Substitutions in an antibody Fv designed against ferrous iron transport protein A

The target is ferrous iron transport protein A from Eubacteriales.

Target sequence: MKGIYIPLNRVKTGQTCIVQELNATGPERRRMLDLGFIKDTEVKVMRRSPLGDPTAYFIRNTIIALRKEEASKILVKVNS

Starting Fv, numbered sequentially along each chain: VH: EVQLQESGAELMKPGASVKISCKATGYTFTSYNIEWIKQRPGHSLEWIGEIKPKTGKTYYNEKVKGKVTFTADASSNTAYMQLSSLTSEDSAVYYCARELSVMDYWGQGTTLTVSS VL: DIELTQSPATLSVTPGDSVSLSCRASQSEVDITHWYQQKSHESPRLLIKYTDERESGIPSRFSGSGSGTDFTLSINSVETEDFGVYFCQQSGPDSTTFGGGTKLDIK

Backbone model:
């Protein structure tokens, strides 16, 4: 399968995906790498806040909240 | 500046083979896929397939299996599409486009004419 | 495979008109559509990615929307440079599909 690649903020709630690339730079990139957004890491979209942003993500046995602007910089492959 | 430069127009006879090139500049060639797209005159865009230059993996539209072969040469930043056993149905403009999640840069197109 | 149906096939307008172009998908695992513009004798150009995000350098009169299987490209106050063909596109797990296109013609 060639796969489907999209920004993390576009993945539907309840879906699982795999990190492919991190488009963040500077301190933001370092923070995302420290949180575990490294190539081949599995991420599950848990839920959105009541206002629709931020969204909770499950990664490396931890729940991390990301705003849309942050998640959009993480390119993922969606499991089919 | 990202640029995809395709090889020049081709006039071919039925039964021949042709190889179209797509030279990439302005970005890291192995970080993006190369898509190939066919457009016959007056028709829509038709996806032919994809090569991942990093791994050499290829994916073809089912309709073109056996007709088309993709290769990529990382040392020259060039992707190639070979069409075999040409017929008049292969007459079209052929585009390459770079892709990671969307086709953001396209080549200028290569016009192929197959005439008996 | 995903099928994309674009309508209308041709849309004739006068500069200054506002228009909406439709793209319907037979299915979509992640329900995301991209839009491309192709002017006469040119390569396609990316306009809208991820359904509603303009590519850098694209005028604000272009906008995208949609979800599920129904997607729209809107052009507010068409300009003479906007005439051409517009294609929607989706990626599936094994293939990529373009719609049949909508030709935007001068009336």
């Amino acid at each position: 399968m060639k796969g489907i690649y999209i920004p993390l903020n576009r993945v539907k709630t309840g879906q699982t995906c795999i990190v492919q690339e991190l488009n963040a730079t500077g301190p933001e990139r370092r923070r995302m790498l420290d949180l575990g957004f490294i190539k081949d890491t599995e991420v599950k979209v848990m839920r959105r806040s009541p206002l629709g942003d931020p969204t909770a993500y499950f990664i490396r046995n931890t729940i991390i909240a990301l705003r849309k602007e942050e998640a959009s910089k993480i390119l993922v492959k969606v499991n089919s | 500046e990202v640029q995809l430069q395709e090889s020049g127009a081709e006039l071919m006879k039925p039964g021949a083979s042709v190889k179209i090139s797509c030279k990439a500049t302005g970005y890291t060639f192995t970080s993006y896929n190369i898509e190939w797209i066919k457009q016959r005159p007056g028709h829509s865009l038709e996806w032919i397939g994809e090569i991942k230059p990093k791994t050499g993996k290829t994916y073809y539209n089912e309709k073109v299996k056996g007709k088309v072969t993709f290769t990529a040469d990382a040392s020259s930043n060039t992707a190639y599409m070979q069409l075999s056993s040409l017929t008049s149905e292969d007459s079209a403009v052929y585009y390459c486009a770079r892709e990671l999640s969307v086709m953001d840069y396209w080549g200028q197109g290569t016009t192929l004419t197959v005439s008996s | 495979d995903i099928e994309l149906t674009q309508s209308p096939a041709t849309l004739s307008v006068t500069p200054g008109d506002s228009v909406s172009l439709s793209c319907r998908a037979s299915q979509s695992e992640v329900d995301i559509t991209h839009w491309y513009q192709q002017k006469s004798h040119e390569s396609p150009r990316l306009l809208i990615k991820y359904t509603d995000e303009r590519e850098s350098g694209i005028p604000s009169r272009f906008s995208g929307s949609g979800s599920g299987t129904d997607f729209t490209l809107s052009i507010n106050s068409v300009e003479t440079e906007d005439f051409g063909v517009y294609f929607c596109q989706q990626s599936g797990p094994d293939s990529t599909t373009f719609g049949g296109g909508t030709k935007l013609d001068i009336k």

Every structure and outcome described here is a computed prediction, and none rests on a binding measurement.

Trial 1, VH K52D with VL G92Y, is expected to reduce affinity sharply relative to the starting design. Originally VH Lys52 brushes target Lys2 and Tyr5, and VL Gly92 skims target Lys2, Gly3 and Ile4. The variant cannot be placed reliably on the target, possibly because a tyrosine ring finds no room where glycine sat.

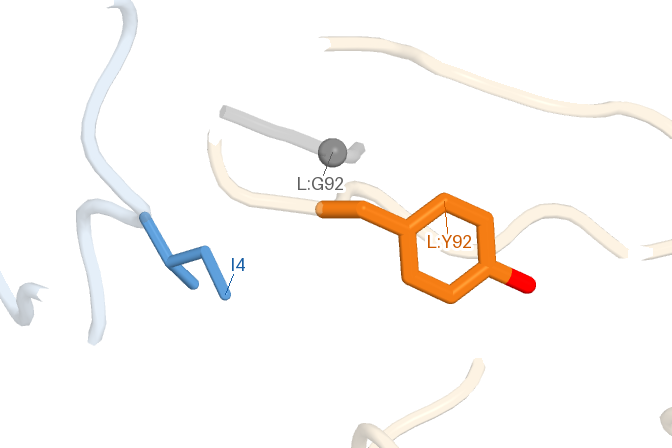
VL G92Y beside target Ile4, with the old side chain in gray, the new one in orange and the target in blue. In every panel, a dashed line is a polar contact in that particular model; the text follows the consensus of the predictions, so the two can differ.

Trial 2 combines VH S101Y with VL S91M/P93I and is also expected to reduce affinity greatly. In the starting design, VH Ser101 rests against target Tyr5 and VL Ser91 grazes target Ile4. VL Pro93 lies against target Met1 and Ile4 while hydrogen bonding, backbone to backbone, with target Lys2 and Gly3. No dependable binding mode emerges, perhaps because both CDR3 loops gain bulk at once.

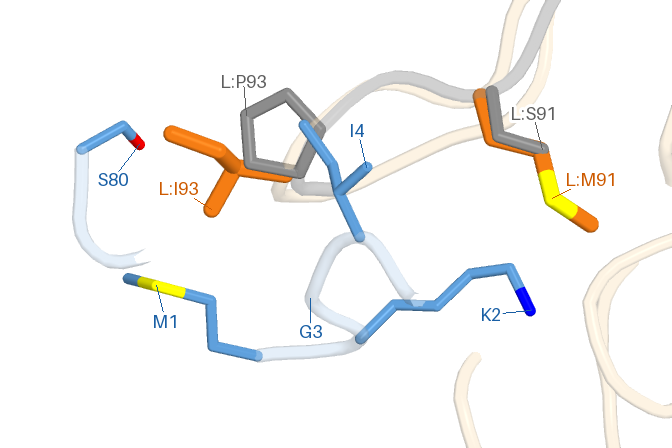
VL S91M/P93I with target Met1, Lys2, Gly3, Ile4 and Ser80.

In trial 3, VH Y59I with VL D52R/P93L is expected to reduce affinity markedly. The substitutions remove the VH ring that covers target Met1 and Lys2, alter CDR-L3, and reverse the charge of VL Asp52, a salt-bridge partner of target Arg10. Repulsion between arginines is plausible, but the modelled complex is too uncertain to show it.

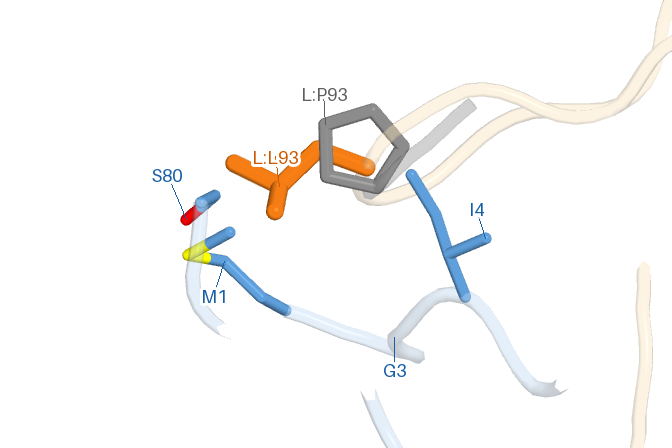
VL P93L, overlaid on the earlier design's pose, with target Met1, Gly3, Ile4 and Ser80.

Trial 4 introduces VL Y50W/E53I/D94E, and a large reduction in affinity is expected. Beforehand, VL Tyr50 contacts target Pro7 and Arg10, with a backbone hydrogen bond to the latter. VL Glu53 forms a salt bridge with the same arginine, and VL Asp94 lightly meets target Met1 and Lys2. The variant's placement is unresolved, so disruption around target Arg10 is only an inference.

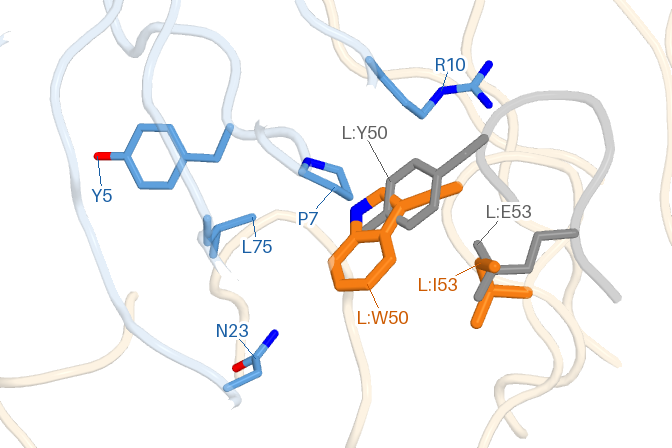
VL Y50W/E53I with target Tyr5, Pro7, Arg10, Asn23 and Leu75.

Trial 5, VL D31R/I32N/Y50F, is likewise expected to reduce affinity steeply. VL Asp31, near target Lys12, becomes positive; VL Ile32, against target Ile6, becomes polar; and VL Tyr50 loses its hydroxyl. Charge repulsion and a poorer hydrophobic match could both contribute, though no reliable complex is obtained.

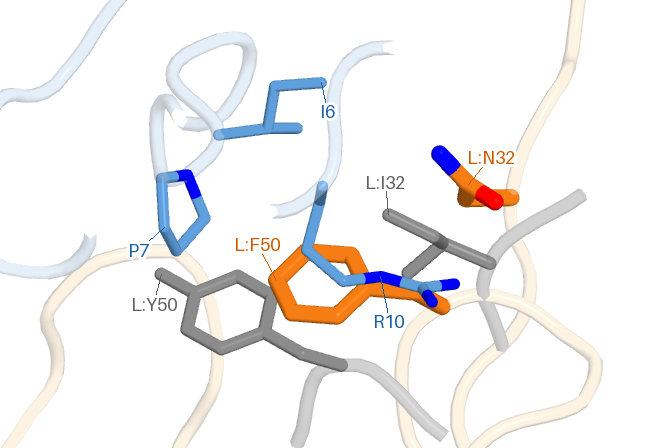
VL I32N/Y50F with target Ile6, Pro7 and Arg10.

Trial 6, VL I32V/P93Y, is expected to enhance affinity and replaces the starting design as the running best. VL Tyr93 keeps the proline's contacts and backbone hydrogen bonds and also reaches target Val78, Asn79 and Ser80. VL Val32 retains target Ile6 and adds Arg10. Target Lys12 gains a backbone hydrogen bond with VL Ser28 and a salt bridge with VL Asp31, while VH Lys54 no longer sits close to the similarly charged target Lys39. A broad ring spanning both ends of the target chain may explain the gain, although neither substitution is tested alone.

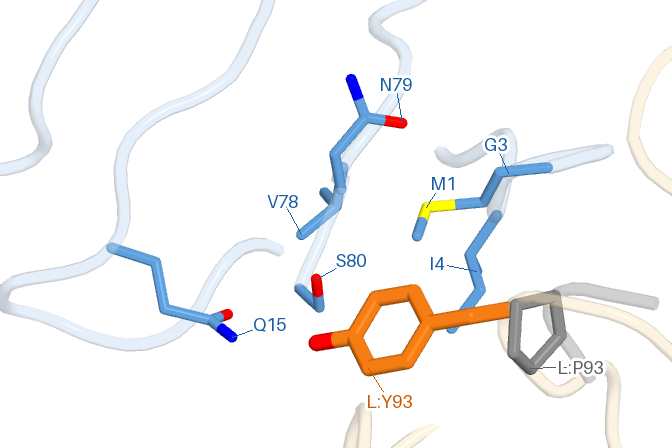
VL P93Y with target Met1, Gly3, Ile4, Gln15, Val78, Asn79 and Ser80.

In trial 7, VH K52W with VL Y93R is expected to leave affinity about unchanged, and neither substitution is kept. VH Trp52 settles against target Tyr5, which the lysine only brushed. VL Arg93 preserves the backbone pairing and loses target Val78, but hydrogen bonds to the backbone of target Asn79 and Ser80. The salt bridge between VH Glu50 and target Lys2 disappears, so gains and losses may cancel.

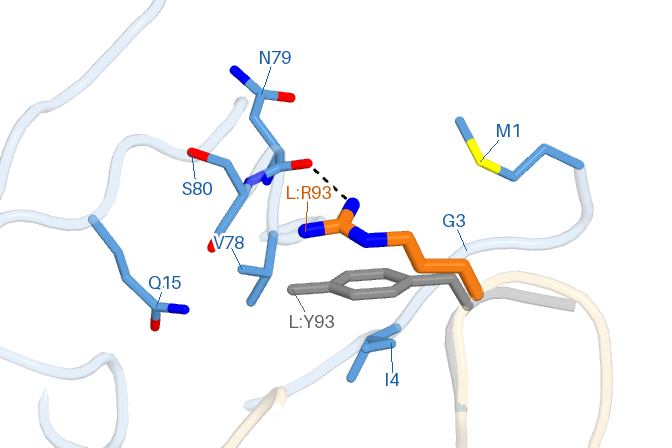
VL Y93R with target Met1, Gly3, Ile4, Gln15, Val78, Asn79 and Ser80.

Trial 8 pairs VH L100T/S101D with VL E53P and is expected to reduce affinity severely. In the running best, these three positions engage target Leu75, Tyr5 and Arg10, respectively. The variant has no trustworthy placement. A more polar CDR-H3 may suit the leucine and tyrosine surface poorly, and proline may distort CDR-L2.

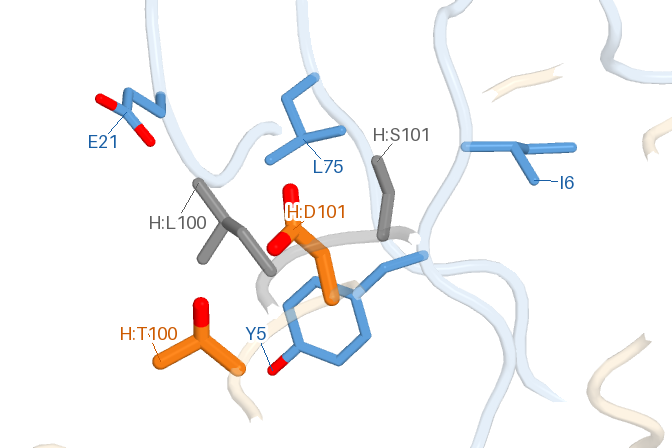
VH L100T/S101D with target Tyr5, Ile6, Glu21 and Leu75.

For trial 9, VH T30I with VL S91N/G92S, the expected reduction in affinity is large. VH residue 30 makes no lasting contact in either form, and both VL positions remain in marginal contact around target Lys2 and Ile4. The salt bridge from VL Asp31 to target Lys12 is lost, but the contacts do not explain so large an effect.

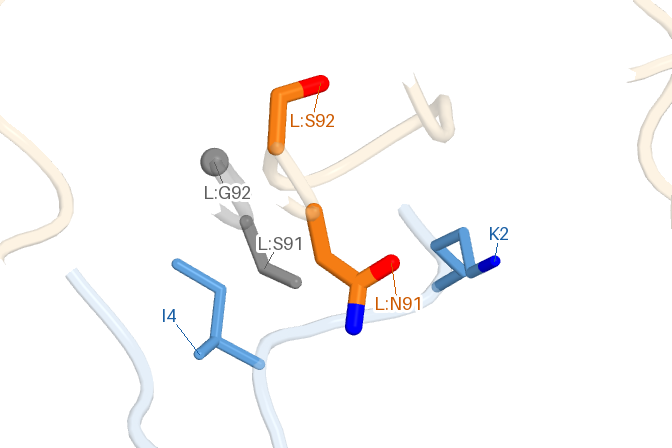
VL S91N/G92S with target Lys2 and Ile4.

Trial 10, VL D31G/D52K, is expected to reduce affinity strongly. It removes the carboxylates that pair VL Asp31 with target Lys12 and VL Asp52 with target Arg10. The resulting pose is uncertain, but as in trial 3, a positive side chain at VL position 52 probably suits the neighboring target arginine badly.

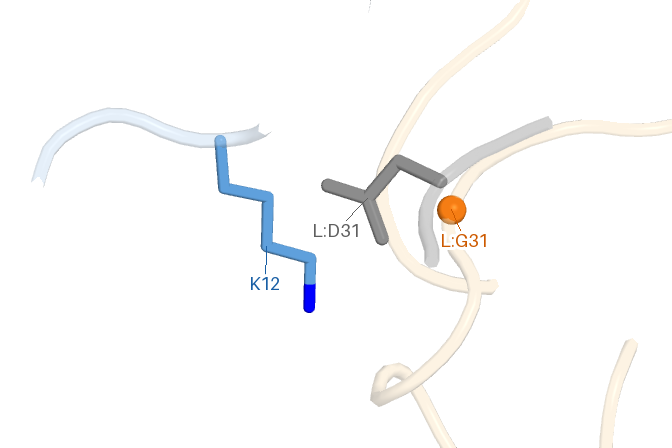
VL D31G, overlaid on the earlier design's pose, with target Lys12.

Trial 11 combines VH K52R with VL E53V/S91P and is expected to enhance affinity, so all three substitutions enter the running best. Where lysine made only glancing contact, VH Arg52 lies against target Tyr5 and hydrogen bonds to it and to the backbone of target Lys2, despite the nearby positive charges of target Lys2 and Lys77. VL Pro91 meets target Ile4 more fully than serine did. VL Val53 gives up the salt bridge to target Arg10, and VL Asp31 loses its bridge to target Lys12. The added packing and hydrogen bonds appear to outweigh these electrostatic costs.

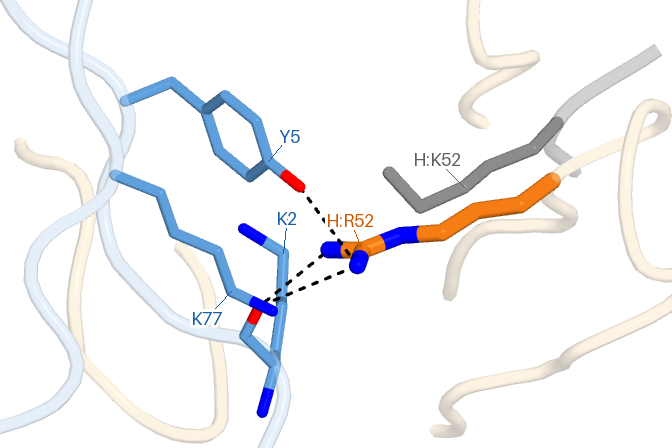
VH K52R with target Lys2, Tyr5 and Lys77.

In trial 12, VL V32L/P91T is expected to reduce affinity substantially. VL Leu32 touches target Ile6 as well as Arg10, whereas the valine now reaches only the arginine. VL Thr91, however, merely grazes target Lys2 and Ile4. The VH Glu50 salt bridge to target Lys2 and the VL Ser28 hydrogen bond to target Lys12 also vanish. Losing proline's rigidity and nonpolar contact may be responsible, though the larger leucine could also shift the fit.

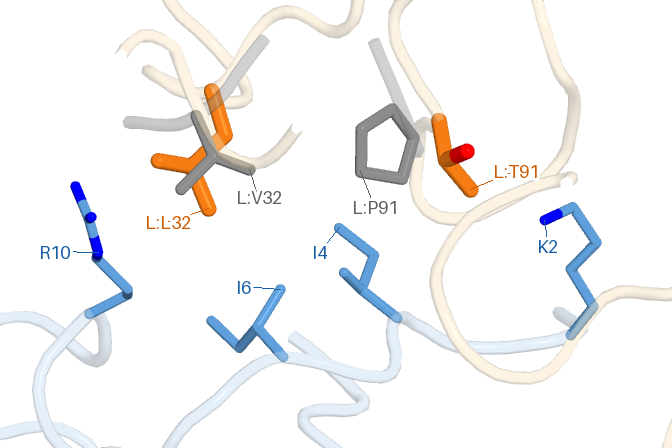
VL V32L/P91T with target Lys2, Ile4, Ile6 and Arg10.

Trial 13 makes VH L100K and VL S28G/Y50G, which together are expected to reduce affinity greatly. VH Lys100 keeps contact with target Leu75 and adds a salt bridge to target Glu21, and VL Gly28 retains the backbone hydrogen bond to target Lys12. VL Gly50, by contrast, scarcely reaches target Pro7 and Arg10. That arginine trades VL Asp52 for VL Asp31, and VL Val30 loses target Ile4. Removing the tyrosine ring seems the likeliest cause, with the new charge pairs failing to compensate.

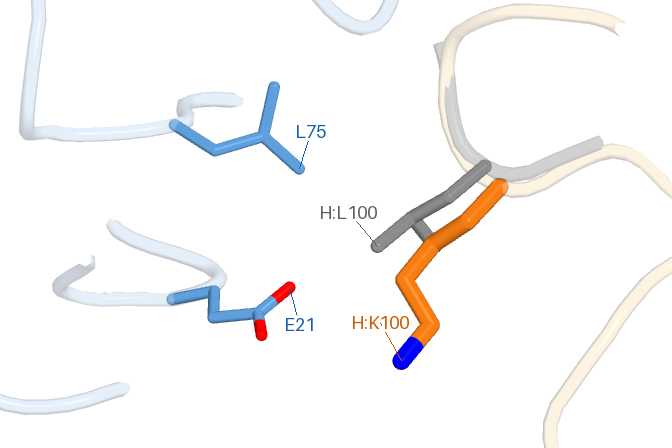
VH L100K with target Glu21 and Leu75.

With VH N33F/E99T and VL D94E, trial 14 is expected to enhance affinity and becomes the running best. VH Phe33 rests against target Tyr5, where asparagine had no stable contact. VH residue 99 stays out of steady contact, and VL Glu94, like the aspartate, only skirts target Met1 and Lys2. VL Gly92 gains a backbone hydrogen bond to target Lys2, while VH Glu50 loses its salt bridge to that lysine and VL Tyr93 loses target Met1. The new aromatic contact is a reasonable explanation, but its contribution is not isolated.

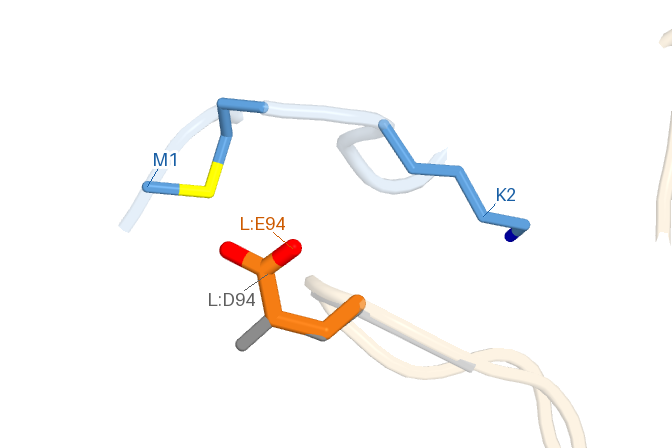
VL D94E with target Met1 and Lys2.

Trial 15, VH Y59N with VL V30I/D31N, is expected to reduce affinity sharply. VH Tyr59 covers target Met1 and Lys2, whereas the smaller asparagine only brushes the lysine. VL Ile30 still meets target Ile4, and VL Asn31 remains at the edge of target Lys12. Although VH Glu50 regains its salt bridge to target Lys2, both VH Arg52 and VL Gly92 lose their hydrogen bonds to that residue. This suggests that the tyrosine helps position the target's N-terminus.

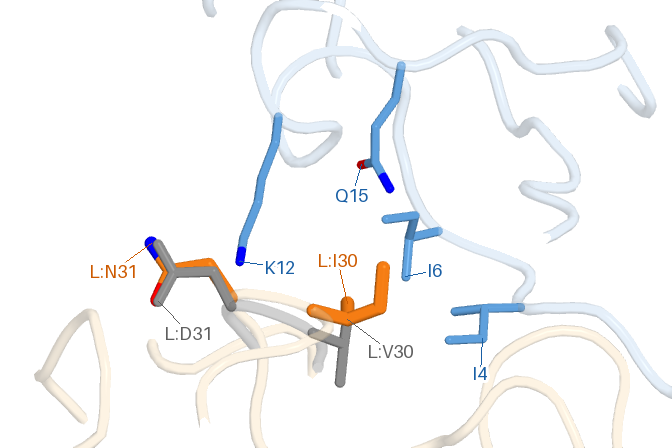
VL V30I/D31N with target Ile4, Ile6, Lys12 and Gln15.

The best design overall is that of trial 14. Its substitutions, VH N33F/K52R/E99T and VL I32V/E53V/S91P/P93Y/D94E, are together expected to enhance affinity greatly over the start.

Final Fv: VH: EVQLQESGAELMKPGASVKISCKATGYTFTSYFIEWIKQRPGHSLEWIGEIRPKTGKTYYNEKVKGKVTFTADASSNTAYMQLSSLTSEDSAVYYCARTLSVMDYWGQGTTLTVSS VL: DIELTQSPATLSVTPGDSVSLSCRASQSEVDVTHWYQQKSHESPRLLIKYTDVRESGIPSRFSGSGSGTDFTLSINSVETEDFGVYFCQQPGYESTTFGGGTKLDIK

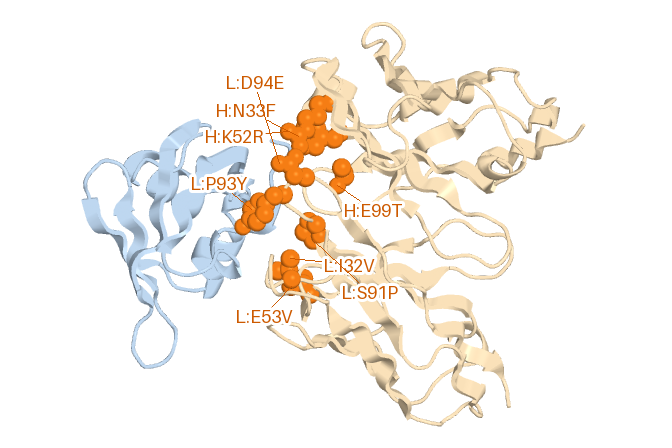
The whole final complex, with the target in pale blue, the binder in pale orange and side chains that differ from the start as orange spheres.

The predictions favor a binder that surrounds the target's N-terminal segment with rings and backbone hydrogen bonds, although grouped substitutions make each positional preference an inference. In CDR-L3 this means VL Pro91 against target Ile4, a compact VL Gly92 beside target Lys2, and a long side chain at VL position 93 that reaches the target's C-terminus, either tyrosine or possibly arginine. From the other chain, aromatic VH Phe33 and hydrogen-bonding VH Arg52 engage target Tyr5, VH Trp47 and Tyr59 cover target Lys2, and nonpolar VH Leu100 meets target Leu75. Around target Pro7 and Arg10, the favored set is aromatic VL Tyr50, acidic VL Asp52 and small, nonpolar VL Val32.

The predictions disfavor variants that strip the ring from VH Tyr59 or VL Tyr50, put a positive charge at VL position 52, enlarge VL Gly92 or VH Ser101, or make VH position 100 polar. Salt bridges alone are a poor guide: those of VH Glu50, VL Asp31 and VL Glu53 are each lost in a step expected to enhance affinity.